# Minibinder design review: a PilZ domain-containing protein

A proline marked the binding site on this PilZ domain-containing protein. It closed a largely nonpolar stretch of target loop, beside strands and helices that mixed hydrophobic and charged side chains.

Target sequence: MKINSIVIVNLLAPKQRFFGRLQDISTAGVTVRGIDLDAFEDWIENIQGHEESGVQPTTIFFPLHRVEKIILDEGIGAIPSLSNTFLTKVGCSVEDYLE

Starting minibinder, 94 residues: SLSSDIVEIVMEQNRPFLEAEFSEEERALVAKLFGMKAAVAAMKSDLYGKLAAAAGDGAAMQRLFAGMPEEDRRIIQDLFQRAADEVRRRRAAQ

Structure prediction before any mutation:
Amino acid sequence: MKINSIVIVNLLAPKQRFFGRLQDISTAGVTVRGIDLDAFEDWIENIQGHEESGVQPTTIFFPLHRVEKIILDEGIGAIPSLSNTFLTKVGCSVEDYLE
Amino acid sequence: SLSSDIVEIVMEQNRPFLEAEFSEEERALVAKLFGMKAAVAAMKSDLYGKLAAAAGDGAAMQRLFAGMPEEDRRIIQDLFQRAADEVRRRRAAQ
Repeated sequence: MKINSIVIVNLLAPKQRFFGRLQDISTAGVTVRGIDLDAFEDWIENIQGHEESGVQPTTIFFPLHRVEKIILDEGIGAIPSLSNTFLTKVGCSVEDYLE
Repeated sequence: SLSSDIVEIVMEQNRPFLEAEFSEEERALVAKLFGMKAAVAAMKSDLYGKLAAAAGDGAAMQRLFAGMPEEDRRIIQDLFQRAADEVRRRRAAQ
């Protein structure tokens, strides 16, 4: 898993899925710049509507005991990756919005 | 005889509706929009792991789909219908 890959972090205690760019990984935990996966579609809609007060990315450190797994954002057959879904709907790469 | 790709399976199950309602170009757009909705739904659930395990194996994908609880099948059909409705809205907005 390379730094700057787009990933989904599956978390425990509480359960959460966090989508974003992997900024750091160590024995202490992981740092991701991104959004809660539940807000992914709202985030895209806010960008399309040019809404300032909507969902915004954050940079969060998750201690390793909370991390169940880290999933690389890639497609499965005709199901696109979330990055490709973002690109199709927004017209810009998701990396531009996760700087 | 069966696809190893869930998008293709769902499109085939709805083929009479799709042929009655949409052009070939519009049907391709339905498939694309459905795929994007399925991507989000799959990542929010256990479905991603099951789809990844069955990917490229038509028999495994058919067993996964056939063994799916009714509520999950309704969710998938709802995502398909939302994709179809979006294509209709885009057509009406021309």

All structures and binding changes described here were computed, and none was observed in an experiment.

In the starting model, binder residues D5, I6 and V7 lay against the target loop at A78 and I79. The binder's second helix ran past that loop's proline, P80, and reached the neighboring helices and strands. From the binder's third helix, Y48 met target I71 and I76. Each round applied one mutation to the best design so far and was judged against it.

## Round 1: K44Q

Binder K44, in the second helix, rested against target L37 and made a hydrogen bond through its backbone to target R17. Predicted binding after K44Q was far worse than that of the starting design. The variant could not be placed reliably on the target, so its contacts were unknown. Losing a positive charge near the target's acidic D38 and E41 may have contributed.

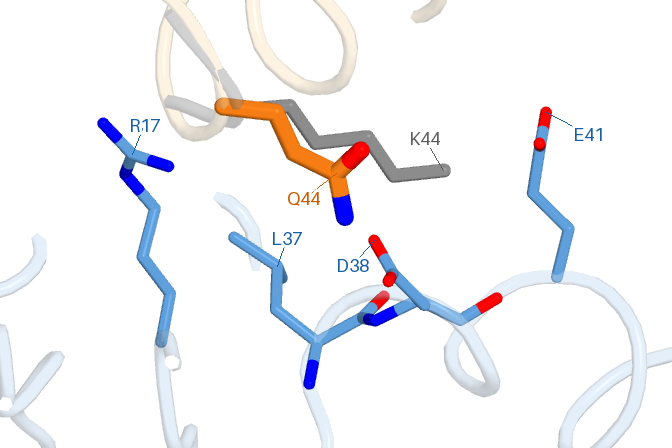
K44Q laid onto the earlier design's pose, with the old side chain gray, the new one orange and target R17, L37, D38 and E41 blue. Dashes in these pictures mark polar contacts in a single prediction; a bond that most other predictions lack is treated as absent in the text.

## Round 2: M43Y

Binder M43, also in the second helix, contacted target I8 and L82, with its backbone hydrogen-bonded to target R17. The predicted effect of M43Y on binding was unfavorable. Tyrosine kept those contacts and added a hydrogen bond to the backbone of target E74, so the contacts alone did not explain the loss. A rigid ring may have fitted this hydrophobic spot less comfortably than flexible methionine.

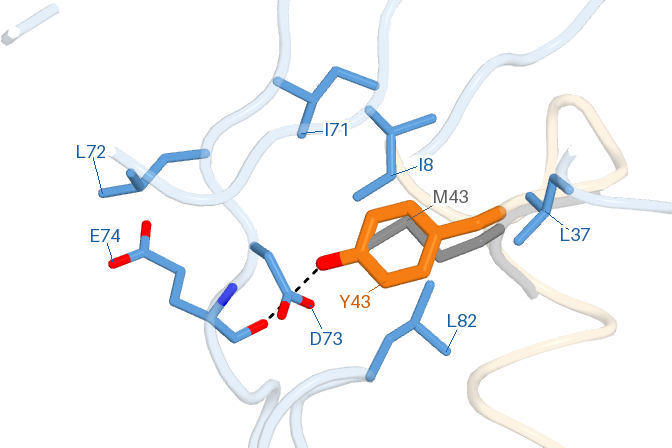
M43Y among target I8, L37, I71, E74 and L82.

## Round 3: M36R

Earlier in the second helix, binder M36 lay against target P80 and the helical residues T85, T88 and K89. With M36R, the binder's modelled hold on the target loosened sharply. No dependable pose emerged. Arginine would have brought a positive charge close to target K89, in a space previously filled by a nonpolar side chain, which offered a plausible reason.

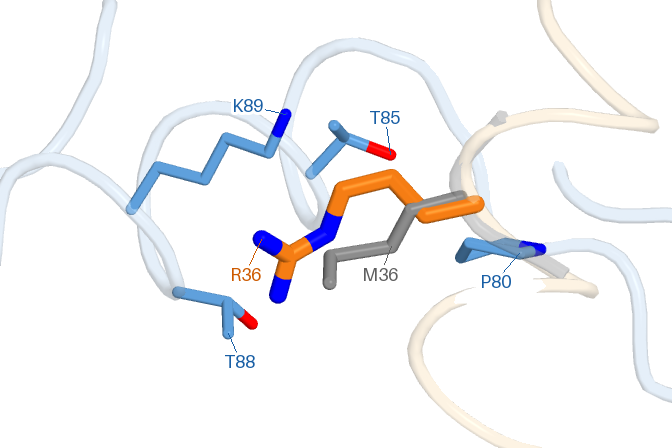
M36R superimposed on the earlier design's pose, with target P80, T85, T88 and K89.

## Round 4: K44N

K44N put a short, neutral amide in place of the binder lysine that touched target L37 and R17. In the prediction, it seemed to diminish affinity greatly. The bound arrangement was too uncertain to interpret. Asparagine and glutamine both lack lysine's charge and some of its reach, and either difference could have mattered.

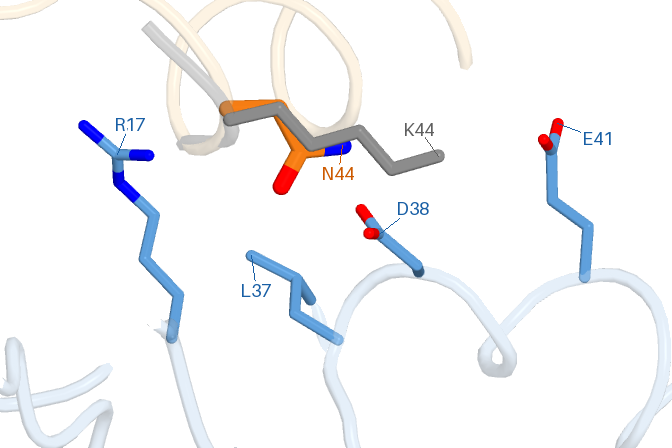
K44N laid onto the earlier design's pose, beside target R17, L37, D38 and E41.

## Round 5: M36S

M36S placed a small polar side chain where the binder's methionine had spanned target P80, T85, T88 and K89. Computed binding was far worse than that of the starting design, which remained the best design so far. The model gave no trustworthy placement. Together with M36R, the result suggested that this patch needed both length and nonpolar character.

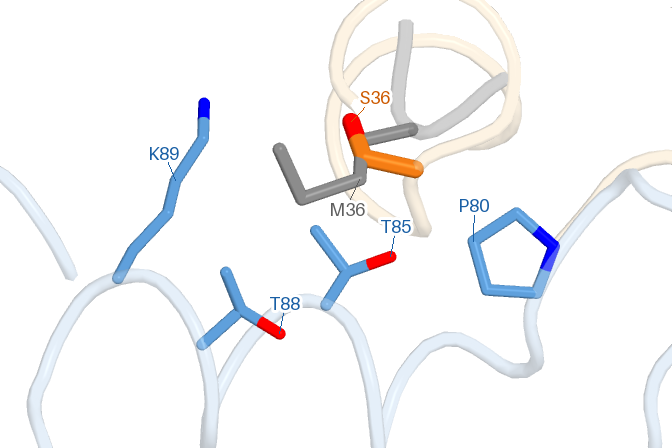
M36S overlaid on the earlier design's pose, with target P80, T85, T88 and K89.

## Round 6: G49E

Binder G49, in the third helix, had no consistent contact with the target. The predicted effect of G49E on binding was strongly favorable, and the variant became the best design so far.

The glutamate lay against target K69 and formed a salt bridge with it. Elsewhere, binder M43 reached target L37, binder Y48 hydrogen-bonded to the backbone of target E74, and binder A52 met target I76. The charge pair probably helped directly. Replacing glycine, which tends to destabilize helices, may also have steadied this part of the binder.

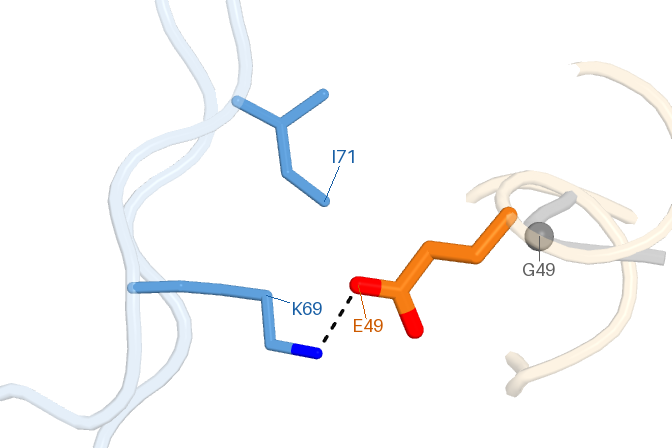
G49E beside target K69 and I71.

## Round 7: S45Q

Binder S45, in the loop between the second and third helices, only grazed target R17. With S45Q added to the G49E design, the predicted hold on the target loosened. Glutamine found no lasting partner. Binder D46 gained a salt bridge with target K15, but binder V40 lost target E41, and binder M43 lost target L37 and L82. The mutation may have altered the turn enough to unseat the adjoining helix.

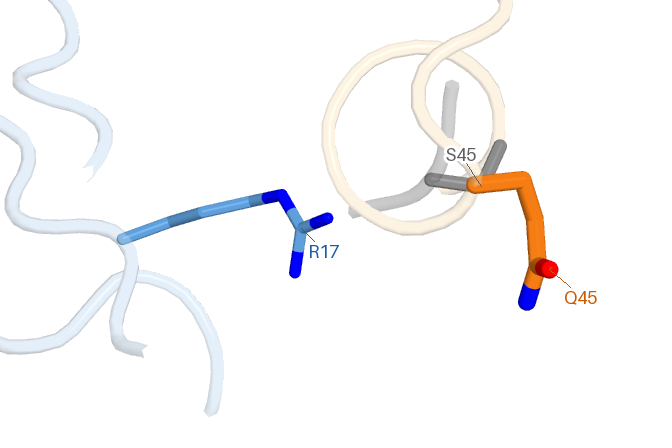
S45Q with target R17.

## Round 8: Y48W

Binder Y48 sat against target I71 and I76 and hydrogen-bonded to the backbone of target E74. Y48W appeared to diminish the computed affinity. Tryptophan touched target E74 and I76, but the hydrogen bond and the I71 contact disappeared, and binder A52 parted from target I76. The larger ring system was probably too bulky to settle here without disturbing its neighbors.

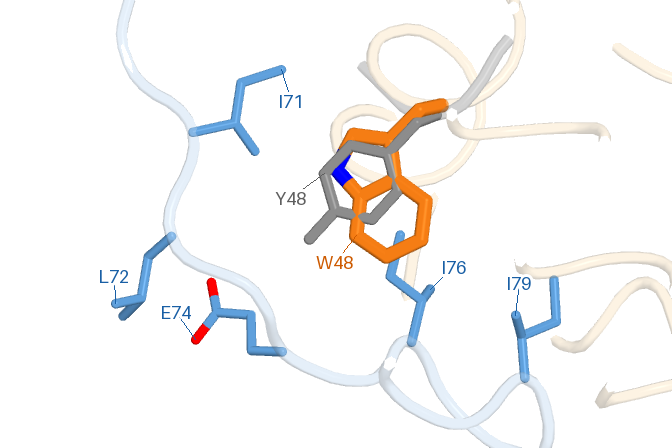
Y48W among target I71, L72, E74, I76 and I79.

## Round 9: A38L

Binder A38, in the second helix, touched I79 of the target loop. Predicted binding after A38L was better than that of the best design so far, and the mutation was carried forward with G49E. Leucine had the same partner, target I79. Its longer side chain probably covered more of that isoleucine, improving an existing hydrophobic contact.

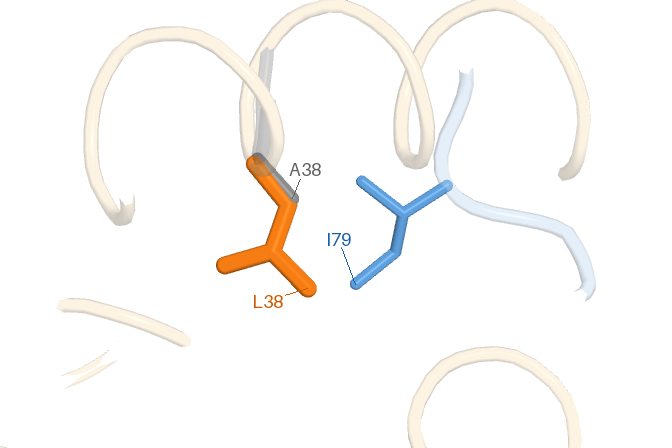
A38L next to target I79.

## Round 10: Y48F

Y48F removed the hydroxyl from the binder tyrosine that contacted target I71 and I76 and hydrogen-bonded to the backbone of target E74. Its predicted effect on binding was essentially neutral, and tyrosine was retained. Phenylalanine stayed against both isoleucines without the hydrogen bond. That bond therefore seemed to add little, perhaps because it merely replaced bonds that the same groups could make with water.

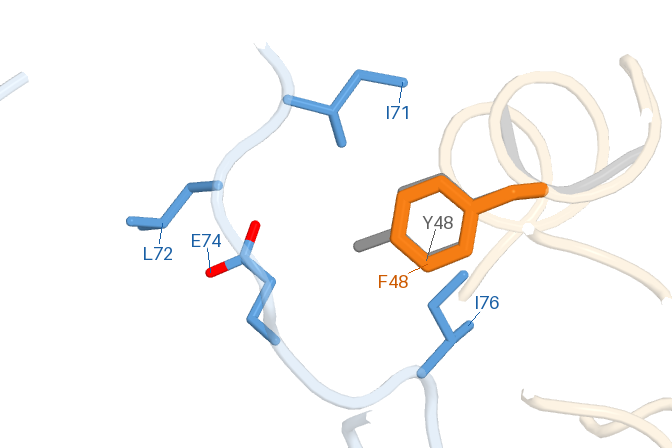
Y48F with target I71, L72, E74 and I76.

## Round 11: I6P

Binder I6, at the start of the first helix, leaned on target I79. With I6P, the modelled hold on the target tightened, and the mutation joined A38L and G49E in the best design so far. Proline kept the contact with target I79 and also reached target I76. Although proline disrupts the middle of a helix, it often suits the first turn. Here its ring may have stiffened the backbone while presenting a compact nonpolar surface to the target loop.

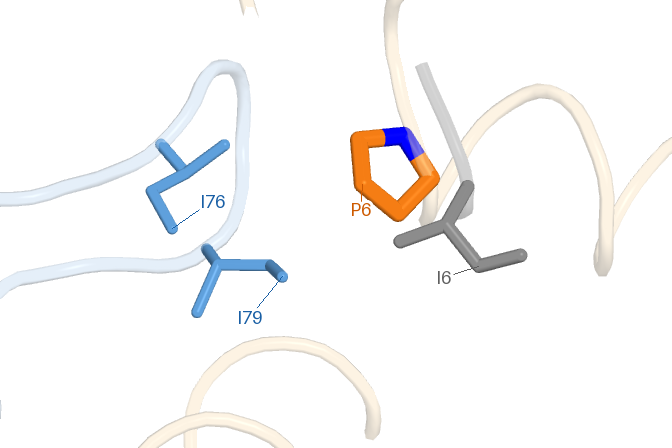
I6P beside target I76 and I79.

## Round 12: K44E

By this stage, binder K44 formed a salt bridge with target E41, alongside its contact with target L37 and its backbone hydrogen bond to target R17. K44E seemed to lower the predicted affinity.

Glutamate preserved the L37 and R17 interactions, but gave up the salt bridge and placed a negative charge near target D38. Binder D46 also lost a salt bridge with target R17. A preference for positive charge fitted all three replacements of K44. The neutral ones had fallen further, but they were made in the starting design, so the sizes were not directly comparable.

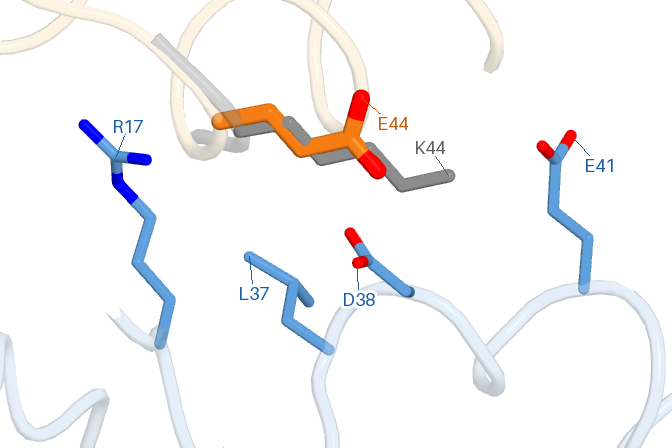
K44E with target R17, L37, D38 and E41.

## Round 13: A39V

Binder A39, in the second helix, rested its methyl group on target P80. Binding after A39V was predicted to be worse than that of the best design so far. Valine touched target I79, P80, S81 and L82, while binder M43 lost its contact with target L37. The branched side chain may have wedged the helix away from its preferred seat, so that broader local contact came at a cost elsewhere.

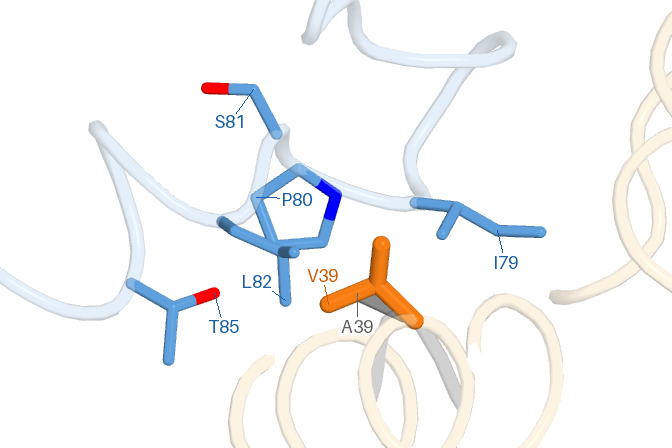
A39V among target I79, P80, S81, L82 and T85.

## Round 14: L38Y

L38Y exchanged the binder leucine lying on target I79 for an aromatic residue. The computed effect on binding was about nil, and leucine stayed. Tyrosine still contacted target I79, although binder M36 lost touch with target P80. Position 38 appeared to have room for different large side chains, with no evident advantage beyond leucine.

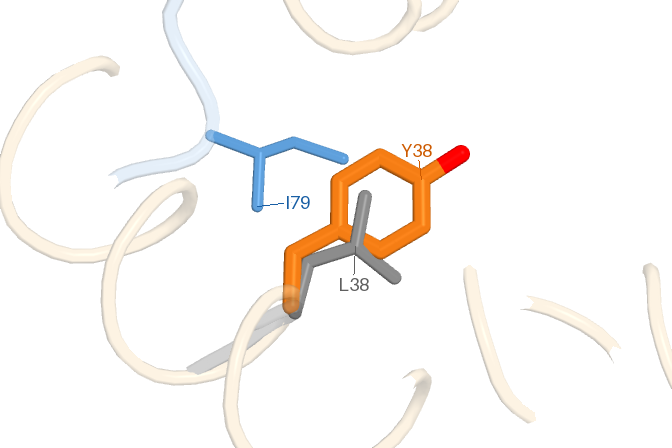
L38Y next to target I79.

## Round 15: M36S

M36S was now made in the design carrying I6P, A38L and G49E, where the methionine still contacted target P80, T85, T88 and K89. The binder's predicted hold on the target loosened. This time a pose could be read, and serine only brushed target P80 and T85, apparently too short to cover the patch. The loss was milder than in round 5, possibly because the rest of the interface now gave more support.

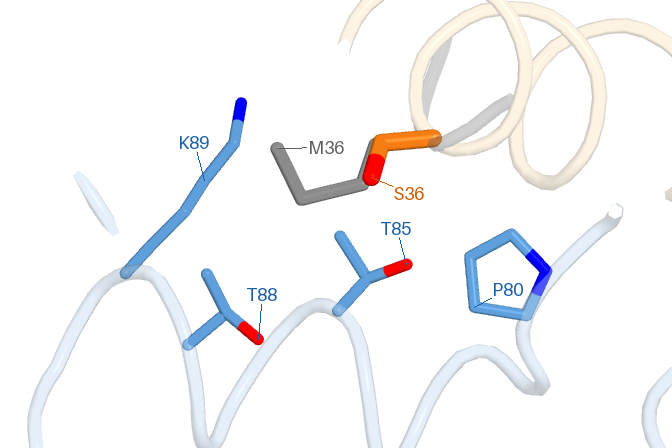
M36S with target P80, T85, T88 and K89.

## Round 16: Y48H

Y48H substituted a smaller, more polar ring for the binder tyrosine that met target I71, I76 and the backbone of E74. It seemed to leave the predicted affinity roughly intact and was not carried forward. Histidine kept only the contact with target I76. Like tryptophan, it lacked the I71 contact and the hydrogen bond, which pointed to bulk as the likelier cause of the loss with Y48W.

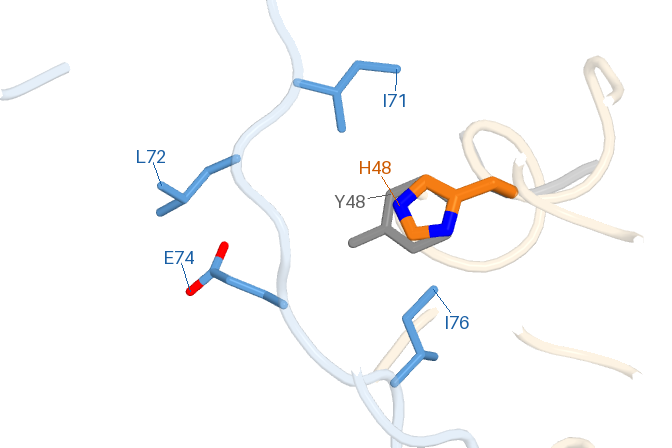
Y48H beside target I71, L72, E74 and I76.

## Round 17: G35I

Binder G35, in the second helix, made only glancing contact with target A78, I79 and P80. Modelled binding after G35I was far worse than that of the best design so far. Isoleucine pressed against target I79 and P80, but binder D5 lost its hydrogen bond to the backbone of target A78. Binder V7 also left target A78, and binder M36 left target P80. Glycine's lack of a side chain had probably allowed the target loop to approach these residues.

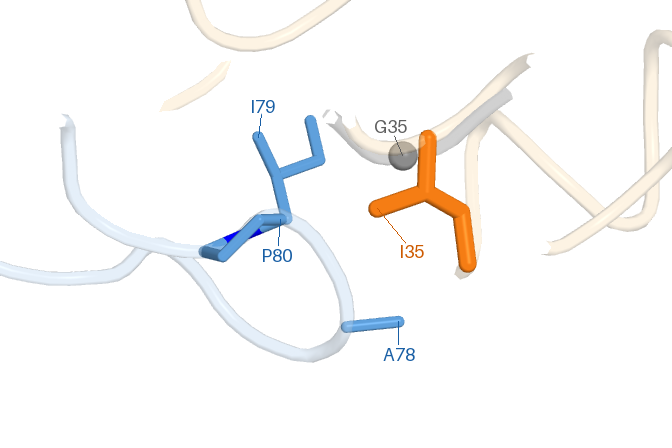
G35I with target A78, I79 and P80.

## Round 18: M36G

M36G removed the binder side chain that stretched across target P80, T85, T88 and K89. Its predicted effect on binding was strongly unfavorable. Glycine, like serine, just skimmed target P80 and T85, so the contacts did not explain why the loss exceeded that in round 15. Consecutive glycines at binder positions 35 and 36 may have weakened the helix as well.

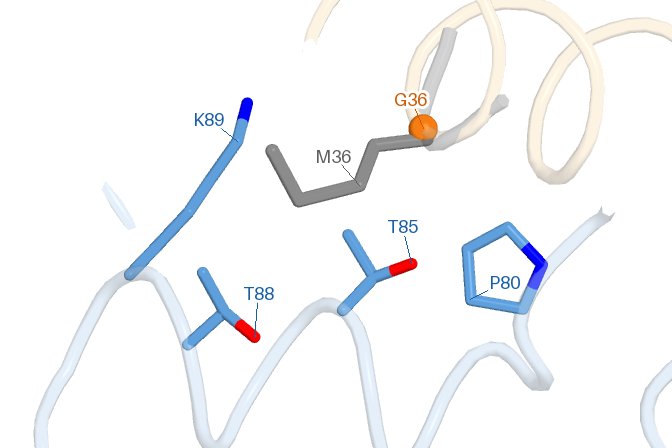
M36G beside target P80, T85, T88 and K89.

## The best design and what the predictions favored

The highest-ranked variant carried I6P, A38L and G49E. It was predicted to bind far better than the starting design, and its interface was modelled with confidence.

Final sequence: SLSSDPVEIVMEQNRPFLEAEFSEEERALVAKLFGMKLAVAAMKSDLYEKLAAAAGDGAAMQRLFAGMPEEDRRIIQDLFQRAADEVRRRRAAQ

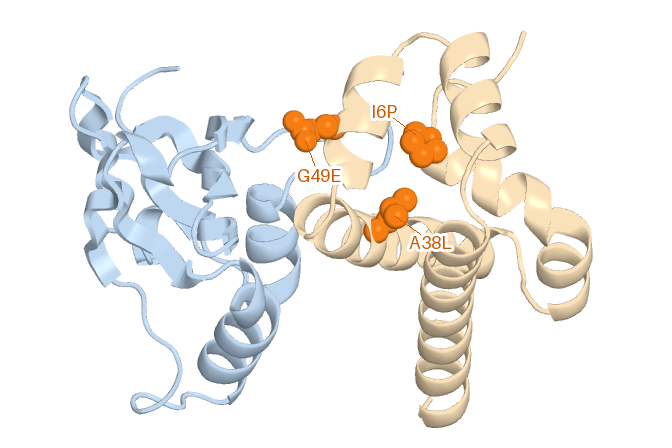
The whole final complex, with the target pale blue, the binder pale orange and the side chains that differ from the start as orange spheres.

The predictions favored a hydrophobic center supplied by the binder's second helix. Methionine, long and flexible, outranked every alternative tried at binder position 36, against target P80, T85, T88 and K89, and at position 43, against target I8, L37, I71 and L82. Around that center they favored complementary charges, with binder E49 facing target K69 and binder K44 facing target E41. Binder D5, V7, V40 and D46 also contacted the target but were never varied.

Along the target loop, the preferred size depended on the position. Proline at binder position 6 and leucine or tyrosine at 38 suited target I79, while tyrosine, phenylalanine or histidine at binder position 48 suited target I76. Binder G35 and A39 fared better left small, as did S45 in the binder's own loop.

The predictions argued against shortening or charging binder M36, removing the positive charge of K44, or adding bulk at binder positions 35, 39, 43, 45 and 48. Several larger side chains gained local contacts and still lowered predicted binding, often while contacts elsewhere on the interface were lost.